# A minibinder against a bacterial periplasmic binding protein domain

The target is a bacterial periplasmic binding protein domain-containing protein, and the chain shown may be a single domain of it.

Target sequence: MHNSEKIHIIFGKPGNPFWQRMLEGFETHAVRLDFEVQGFFPDKGRDDAQLKLLIEAVESDADLIIVNPNTVNNLMPGLQYATKKNKLIIDLGGKVDEDEAKQKKSDIIPFAP

Starting binder, 87 residues: MSELERKRREGLRNMREVMGNLEEDIKILPGKKSKDELTDREVRRIAGRGLIIAIVKRKLHKGEVVDEAYIRRLMRKVREVHEELDQ

Predicted starting complex, target first:
């Protein structure tokens, strides 16, 4: 019995090579930890495209959703939706307004203070 | 308080200490270098530790039991990946 848990990672703007290298790192370790990782980059890095990807992940069979938000508040509608769907969101970039996210019951992992 | 409850509380404290150390390690490493200055090896280390943190936080959010031994097993698996890639 080993259906790997599925992790969806919603990245931001694709221009910084660091995040693609992070995705490769996540993919490498996920296999050993028995997880499946899928990374998504929004079309041209647009805020609305990122929100759409988050909403799609919330509607999917993802067991865990990780985001690197473009702005402090661009994903808030998606975080509210995730709360309704009982989906946990982890903030990889630490950019989400922590007080507002706490109100929406999202855990936040700041990757850089 | 029973001896079982005391041991359970100690186990929770130990687990939280290990999680705190992982979180601090991630903050220290990126805070000392710009993202452009990190090597692929350093990025993989950050990714592995970040993945452990995310996995554990999800389990805790679901009300699942997470003890220190579980986290150390994840850490060992991540370390093994790094050792394999360094060869």
């Amino acid at each position: 019995m080993h259906n790997s848990e599925k992790i969806h990672i919603i990245f931001g703007k694709p221009g910084n090579p660091f995040w693609q290298r992070m995705l490769e790192g996540f993919e490498t370790h996920a296999v050993r930890l028995d997880f499946e990782v899928q990374g998504f980059f929004p079309d041209k890095g647009r805020d609305d495209a990122q929100l759409k990807l988050l909403i799609e992940a919330v509607e999917s069979d993802a067991d865990l959703i990780i985001v690197n938000p473009n702005t402090v508040n661009n994903l808030m509608p998606g975080l509210q939706y995730a709360t309704k769907k009982n989906k946990l969101i982890i903030d990889l970039g630490g950019k989400v307004d922590e007080d507002e996210a706490k109100q929406k019951k999202s855990d936040i992992i700041p990757f850089a203070p | 308080m029973s001896e079982l409850e005391r041991k359970r509380r100690e186990g929770l404290r130990n687990m939280r200490e290990v999680m705190g150390n992982l979180e601090e390690d991630i903050k220290i490493l990126p805070g000392k270098k710009s993202k452009d200055e990190l090597t692929d090896r350093e990025v993989r280390r950050i990714a592995g530790r970040g993945l452990i943190i995310a996995i554990v936080k999800r389990k805790l959010h679901k009300g699942e039991v997470v003890d220190e031994a579980y986290i150390r097993r994840l850490m060992r698996k991540v370390r093994e990946v790094h050792e394999e890639l360094d060869q």

The site spans a helical stretch of the target from F18 to L33, neighbouring strands and loops, and the end of the chain. All structures and changes in binding described here are computed, not measured. Each variant is compared with the parent sequence, the best design so far, and its edits are kept only if predicted binding improves.

## 1. Position 39

The edit is T to S at position 39, in a binder loop, and predicted binding is unchanged. Both residues hydrogen-bond to target R21 through the backbone, which probably makes the threonine methyl group dispensable.

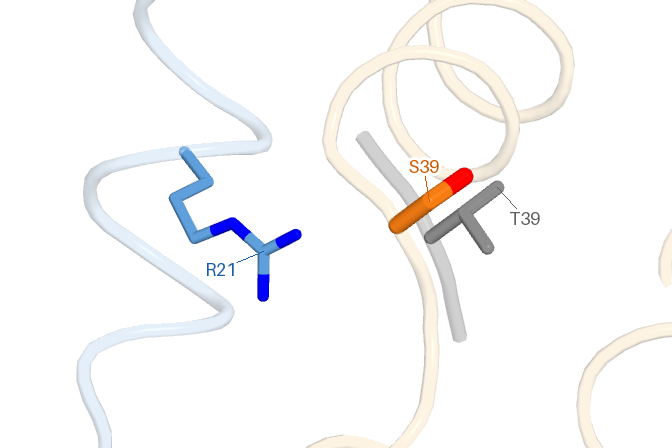
T to S at position 39 beside target R21, with the old side chain gray, the new one orange and the target's residues blue. These views use one predicted model apiece and draw its polar contacts as dashes; a bond that most other predictions lack is treated as absent in the text.

## 2. Position 80

E to D at position 80, in the binder's fourth helix, makes no difference to predicted binding. The shorter acid loses the salt bridge and only grazes target R32, while binder E23 gains contact with target P113. This salt bridge appears expendable.

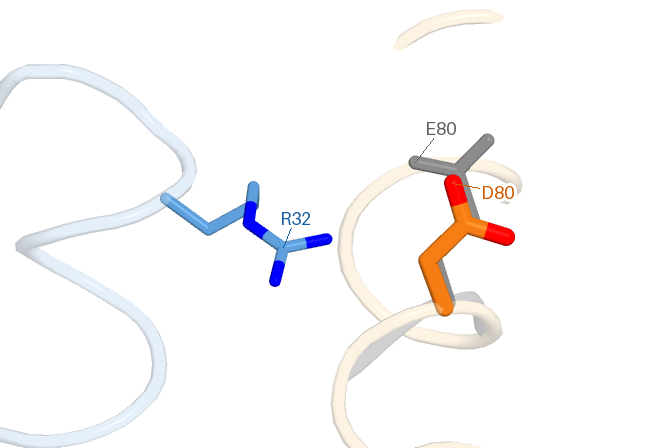
E to D at position 80, with target R32.

## 3. Position 38

With L to A at position 38, the binder is predicted to engage the target as strongly as the parent sequence does. Alanine preserves both the loop's contact with target F18 and its backbone hydrogen bond to R21, so a large side chain seems unnecessary.

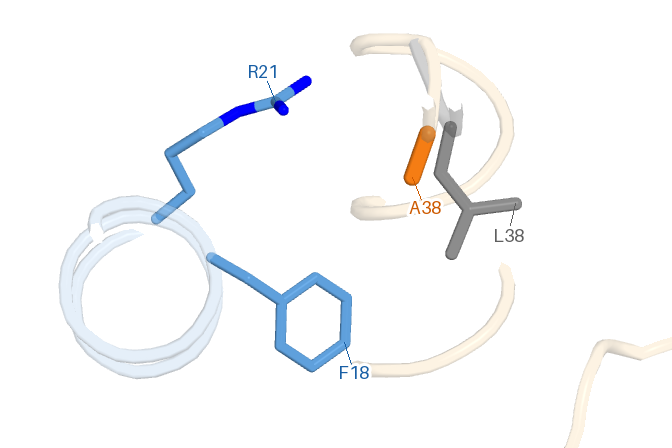
L to A at position 38, with target F18 and R21.

## 4. Position 30

For P to K at position 30, in the second helix, the direction of predicted binding is upward. Neither residue touches the target steadily, and binder R44 loses its backbone hydrogen bond to target H29, so the contacts do not explain the gain. Removing proline may free the local backbone to adopt a better shape. This variant becomes the parent sequence.

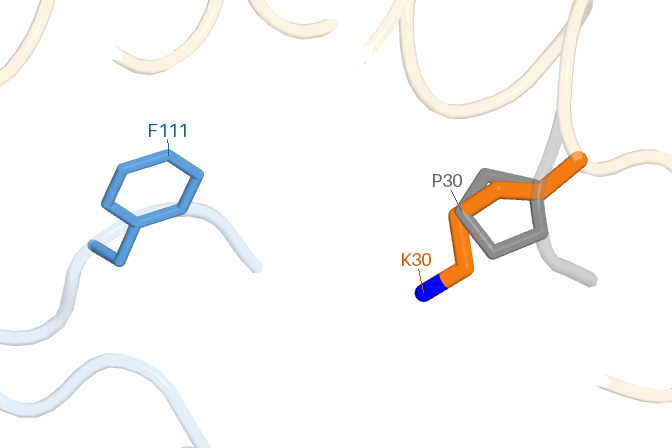
P to K at position 30, with target F111.

## 5. Position 82

H to E at position 82, in the fourth helix, leaves the binder binding no differently in the model. Glutamate still rests against target H29 but loses histidine's hydrogen bond to it. Binder R44 regains its backbone bond to H29, perhaps compensating.

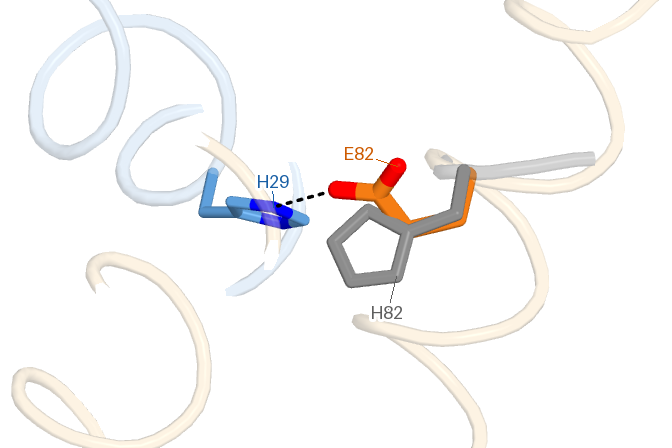
H to E at position 82, with target H29.

## 6. Positions 26 and 57

The variant with I to E at position 26 and K to H at position 57 is predicted to engage the target more strongly than the parent sequence. In the second helix, glutamate reaches target A112, where isoleucine had no steady partner. In the third, histidine gives up lysine's hydrogen bonds to the backbone of target P110 and F111, keeps I109 and adds I90.

Binder I28 and L29 also settle against target F18, with L29 reaching W19. Wider burial of nonpolar surface may explain the gain, though neither edit can be credited alone. Both pass into the new parent sequence.

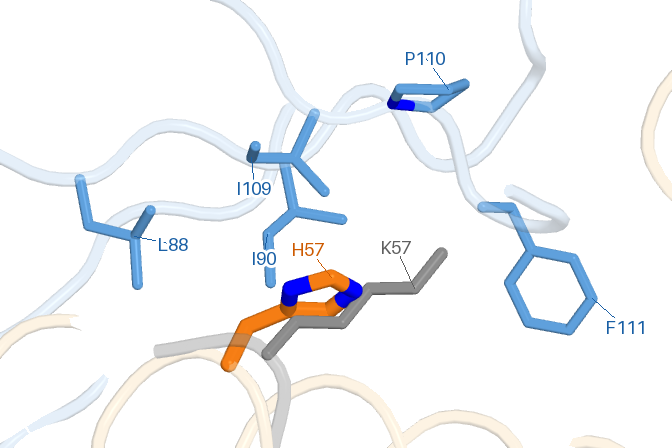
K to H at position 57, with target L88, I90, I109, P110 and F111.

## 7. Positions 54 and 61

A to L at position 54 and H to R at position 61, both in the third helix, send predicted binding downward. Alanine only brushes target L64, I66 and I90, whereas leucine presses against I66, I90 and F111. Arginine keeps histidine's contact with target L88 and adds a salt bridge to D107. These additions look favorable and do not explain the decline, though leucine may crowd a tight space.

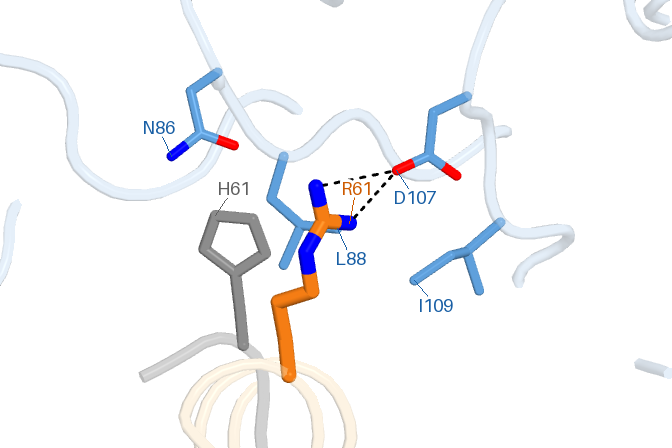
H to R at position 61, with target N86, L88, D107 and I109.

## 8. Position 32

K to E at position 32 makes the binder bind neither better nor worse in the prediction. This loop position has no steady target contact with either charge, which probably explains its tolerance.

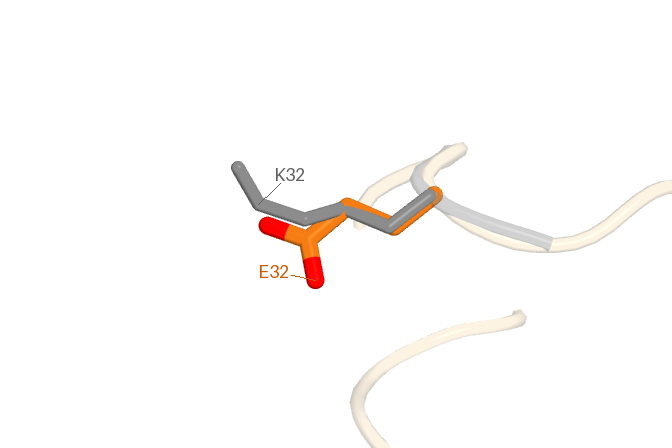
K to E at position 32, with no target residue close enough to be drawn.

## 9. Positions 35 and 61

Carrying K to L at position 35 and H to R at position 61, the binder is expected to engage the target less strongly than the parent sequence. In the loop, lysine lies against target F18 and W19; leucine keeps F18 but trades W19 for N16. Arginine again contacts target L88 and D107, and adds a hydrogen bond to N86. Its presence in variant 7 as well makes it a suspect, but it is never tested alone.

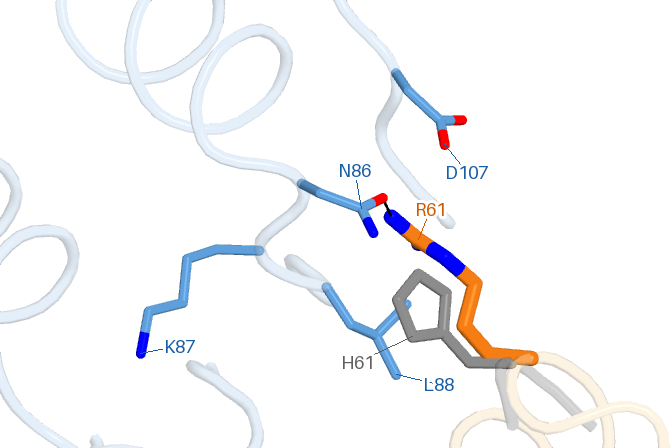
H to R at position 61, with target N86, K87, L88 and D107.

## 10. Positions 31 and 54

With G to S at position 31 and A to L at position 54, predicted binding falls sharply. Loop position 31 has no steady target contact before or after. Leucine wedges among target F26, I66, I90 and F111, while binder E26, I28 and L29 lose their respective contacts with target A112, F18 and W19. The added bulk may displace the second helix, or the loop may need glycine's flexibility; the pairing cannot separate these possibilities.

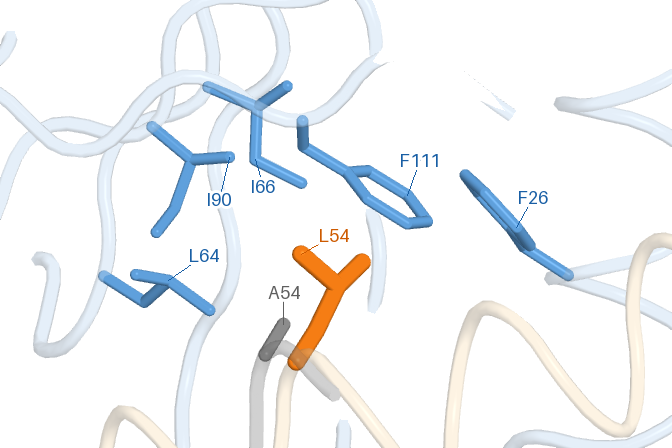
A to L at position 54, with target F26, L64, I66, I90 and F111.

## 11. Position 53

I to W at position 53, in the third helix, has no clear effect on computed binding. Isoleucine touches target F111, while tryptophan spreads from P110 to P113 and hydrogen-bonds to the P110 backbone. The end of the target chain evidently has room for a large ring, but the extra contact brings no predicted benefit.

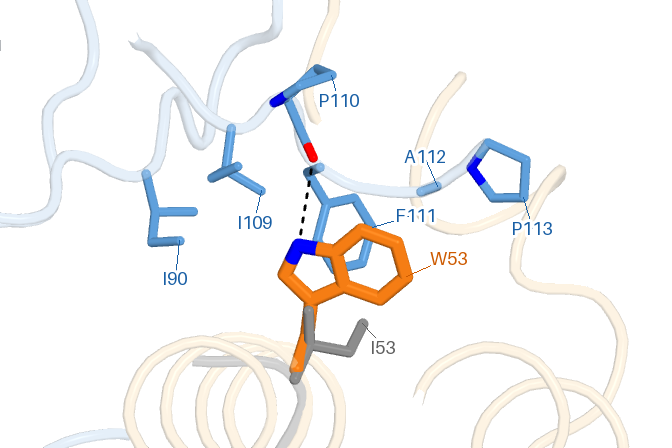
I to W at position 53, with target I90, I109 and P110 through P113.

## 12. Positions 16 and 80

The variant with R to F at position 16 and E to Q at position 80 is modelled to bind about as strongly as the parent sequence. In the first helix, phenylalanine just skims target P113, where arginine had no steady contact. Glutamine replaces the salt bridge to target R32 with a hydrogen bond, again suggesting that this ion pair is optional.

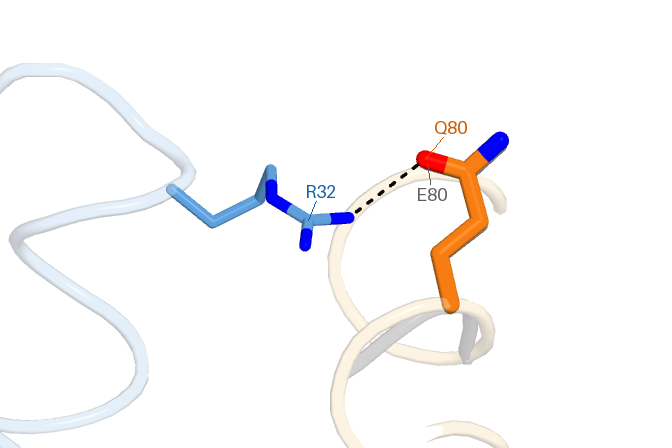
E to Q at position 80, with target R32.

## 13. Positions 44 and 62

For R to W at position 44 and K to P at position 62, both in the third helix, predicted binding turns steeply downward. Tryptophan retains the backbone hydrogen bond to target H29, but its side chain lies against E24 and G25, where arginine's lay against H29. Proline loses lysine's salt bridge to target E5 and, lacking an amide hydrogen, may also distort the helix. Either edit could be responsible.

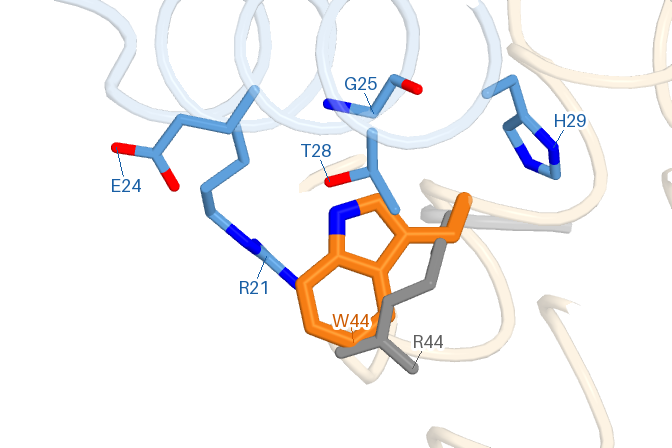
R to W at position 44, with target R21, E24, G25, T28 and H29.

## 14. Positions 38 and 74

L to F at position 38 and L to F at position 74 make the binder bind worse in the model. Position 38 keeps its backbone bond to target R21 but loses F18. Position 74, in the fourth helix, goes from grazing target L33 to resting against L33 and F35. Binder A47 and I55 lose contact with target M22 and L33 respectively, suggesting that one or both rings unsettle the third helix.

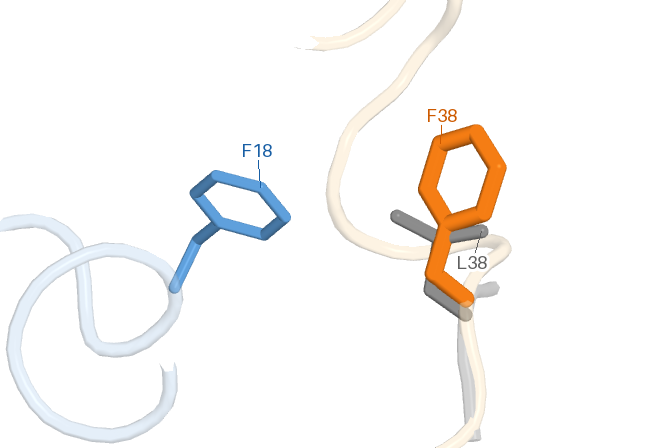
L to F at position 38, with target F18.

## 15. Positions 26 and 51

With E to F at position 26 and L to F at position 51, predicted engagement matches that of the parent sequence. Position 26 keeps target A112 and adds P113. Position 51, in the third helix, keeps target F26, H29, A30 and L33 and extends to I7 and F35. This largely nonpolar patch seems to accept a ring, although binder R44 and I55 lose contact with target H29 and L33 respectively.

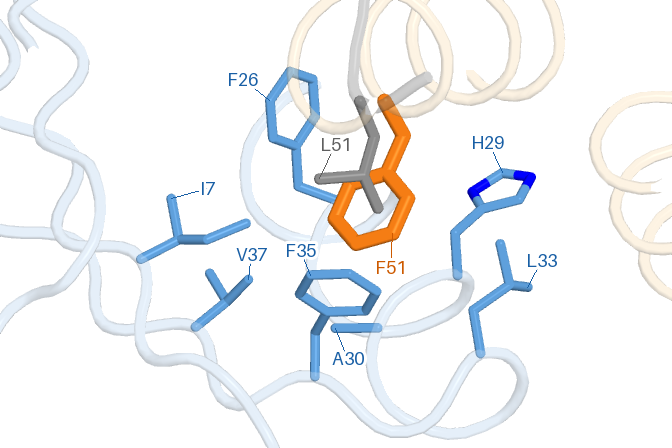
L to F at position 51, with target I7, F26, H29, A30, L33, F35 and V37.

## 16. Positions 26 and 40

E to R at position 26 and D to L at position 40 move predicted binding in neither direction. Arginine keeps the contact with target A112 and hydrogen-bonds to the backbone of A112 and P113. Leucine, in the third helix, replaces a salt bridge to target R21 with nonpolar contact. Neither acid appears essential, though gains and losses could cancel.

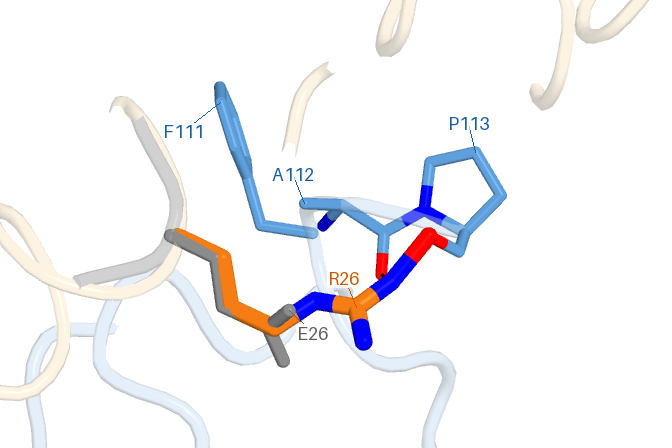
E to R at position 26, with target F111, A112 and P113.

## 17. Positions 35 and 81

K to V at position 35 and V to I at position 81 leave the binder's expected affinity about the same. Position 35 keeps target F18 but loses W19, while position 81, in the fourth helix, still lies against target H29 and R32. Losing W19 is tolerated here, so that loss alone probably does not explain variant 9.

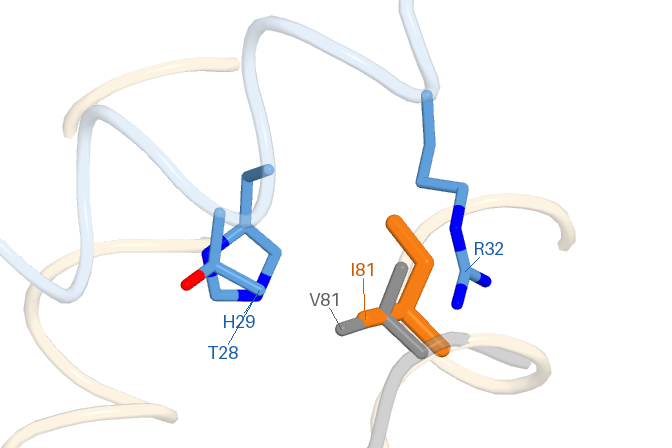
V to I at position 81, with target T28, H29 and R32.

## 18. Position 43

The variant with V to L at position 43, in the third helix, is predicted to engage the target less strongly than the parent sequence. Both residues sit against target F18, R21 and M22, but with leucine, binder R44, A47 and K77 lose side-chain contact with target H29, M22 and R32 respectively. The longer side chain probably props the helices apart.

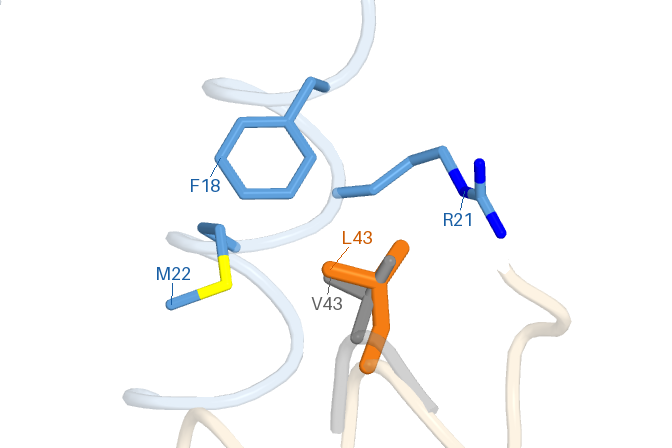
V to L at position 43, with target F18, R21 and M22.

## 19. Position 82

For H to N at position 82, predicted binding holds level. Asparagine keeps the hydrogen bond to target H29 but loses the ring's packing, the reverse of variant 5. Neither interaction seems indispensable by itself.

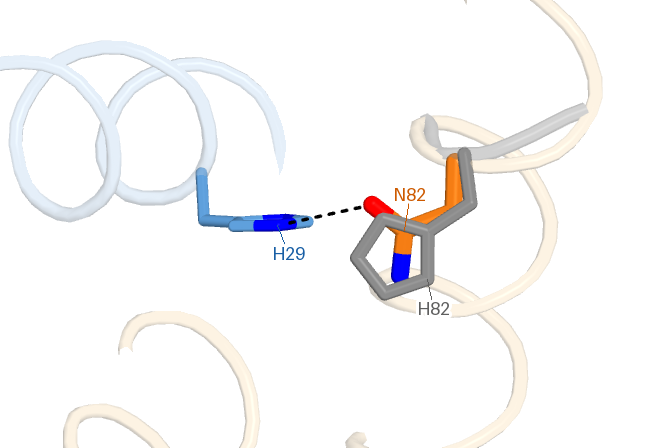
H to N at position 82, with target H29.

## The final design and what the target favors

The best design is variant 6, which carries I to E at position 26, P to K at position 30 and K to H at position 57. It is predicted to bind far better than the starting design, with a confidently modelled interface.

Final sequence: MSELERKRREGLRNMREVMGNLEEDEKILKGKKSKDELTDREVRRIAGRGLIIAIVHRKLHKGEVVDEAYIRRLMRKVREVHEELDQ

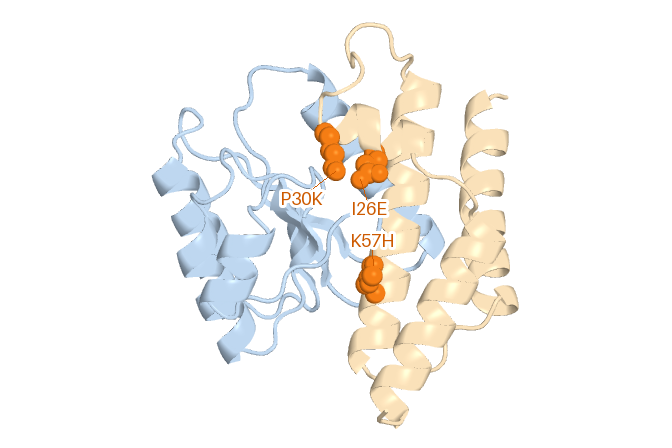
The final complex, with the target pale blue, the binder pale orange and the side chains that differ from the start as orange spheres.

The predictions favor a closely fitted, nonpolar face on the binder's third helix. Binder V43, I46, A47, L51 and I55 cover the target from F18 to F35, and H57 meets target I90 and I109. Compact valine is preferred to leucine at position 43, while positions 51 and 53 can accept aromatic rings. In the second helix, lysine is favored over proline at position 30, and nonpolar I28 and L29 lie against the target's aromatic patch at F18 and W19.

Polar contacts border this core. Binder R58 pairs with target E5 and D63, K62 with E5, and the fourth helix with H29 and R32, while the loop at binder positions 38 and 39 holds target R21 through its backbone. Binder positions 26, 32, 39, 40, 80 and 82 appear permissive.

Besides leucine at binder position 43, the predictions caution against leucine at 54, arginine at 61, tryptophan at 44 with proline at 62, and phenylalanine at both 38 and 74, although these are tested only in pairs. Overall, they favor side chains that preserve the fit of the whole interface over those that merely add local contacts.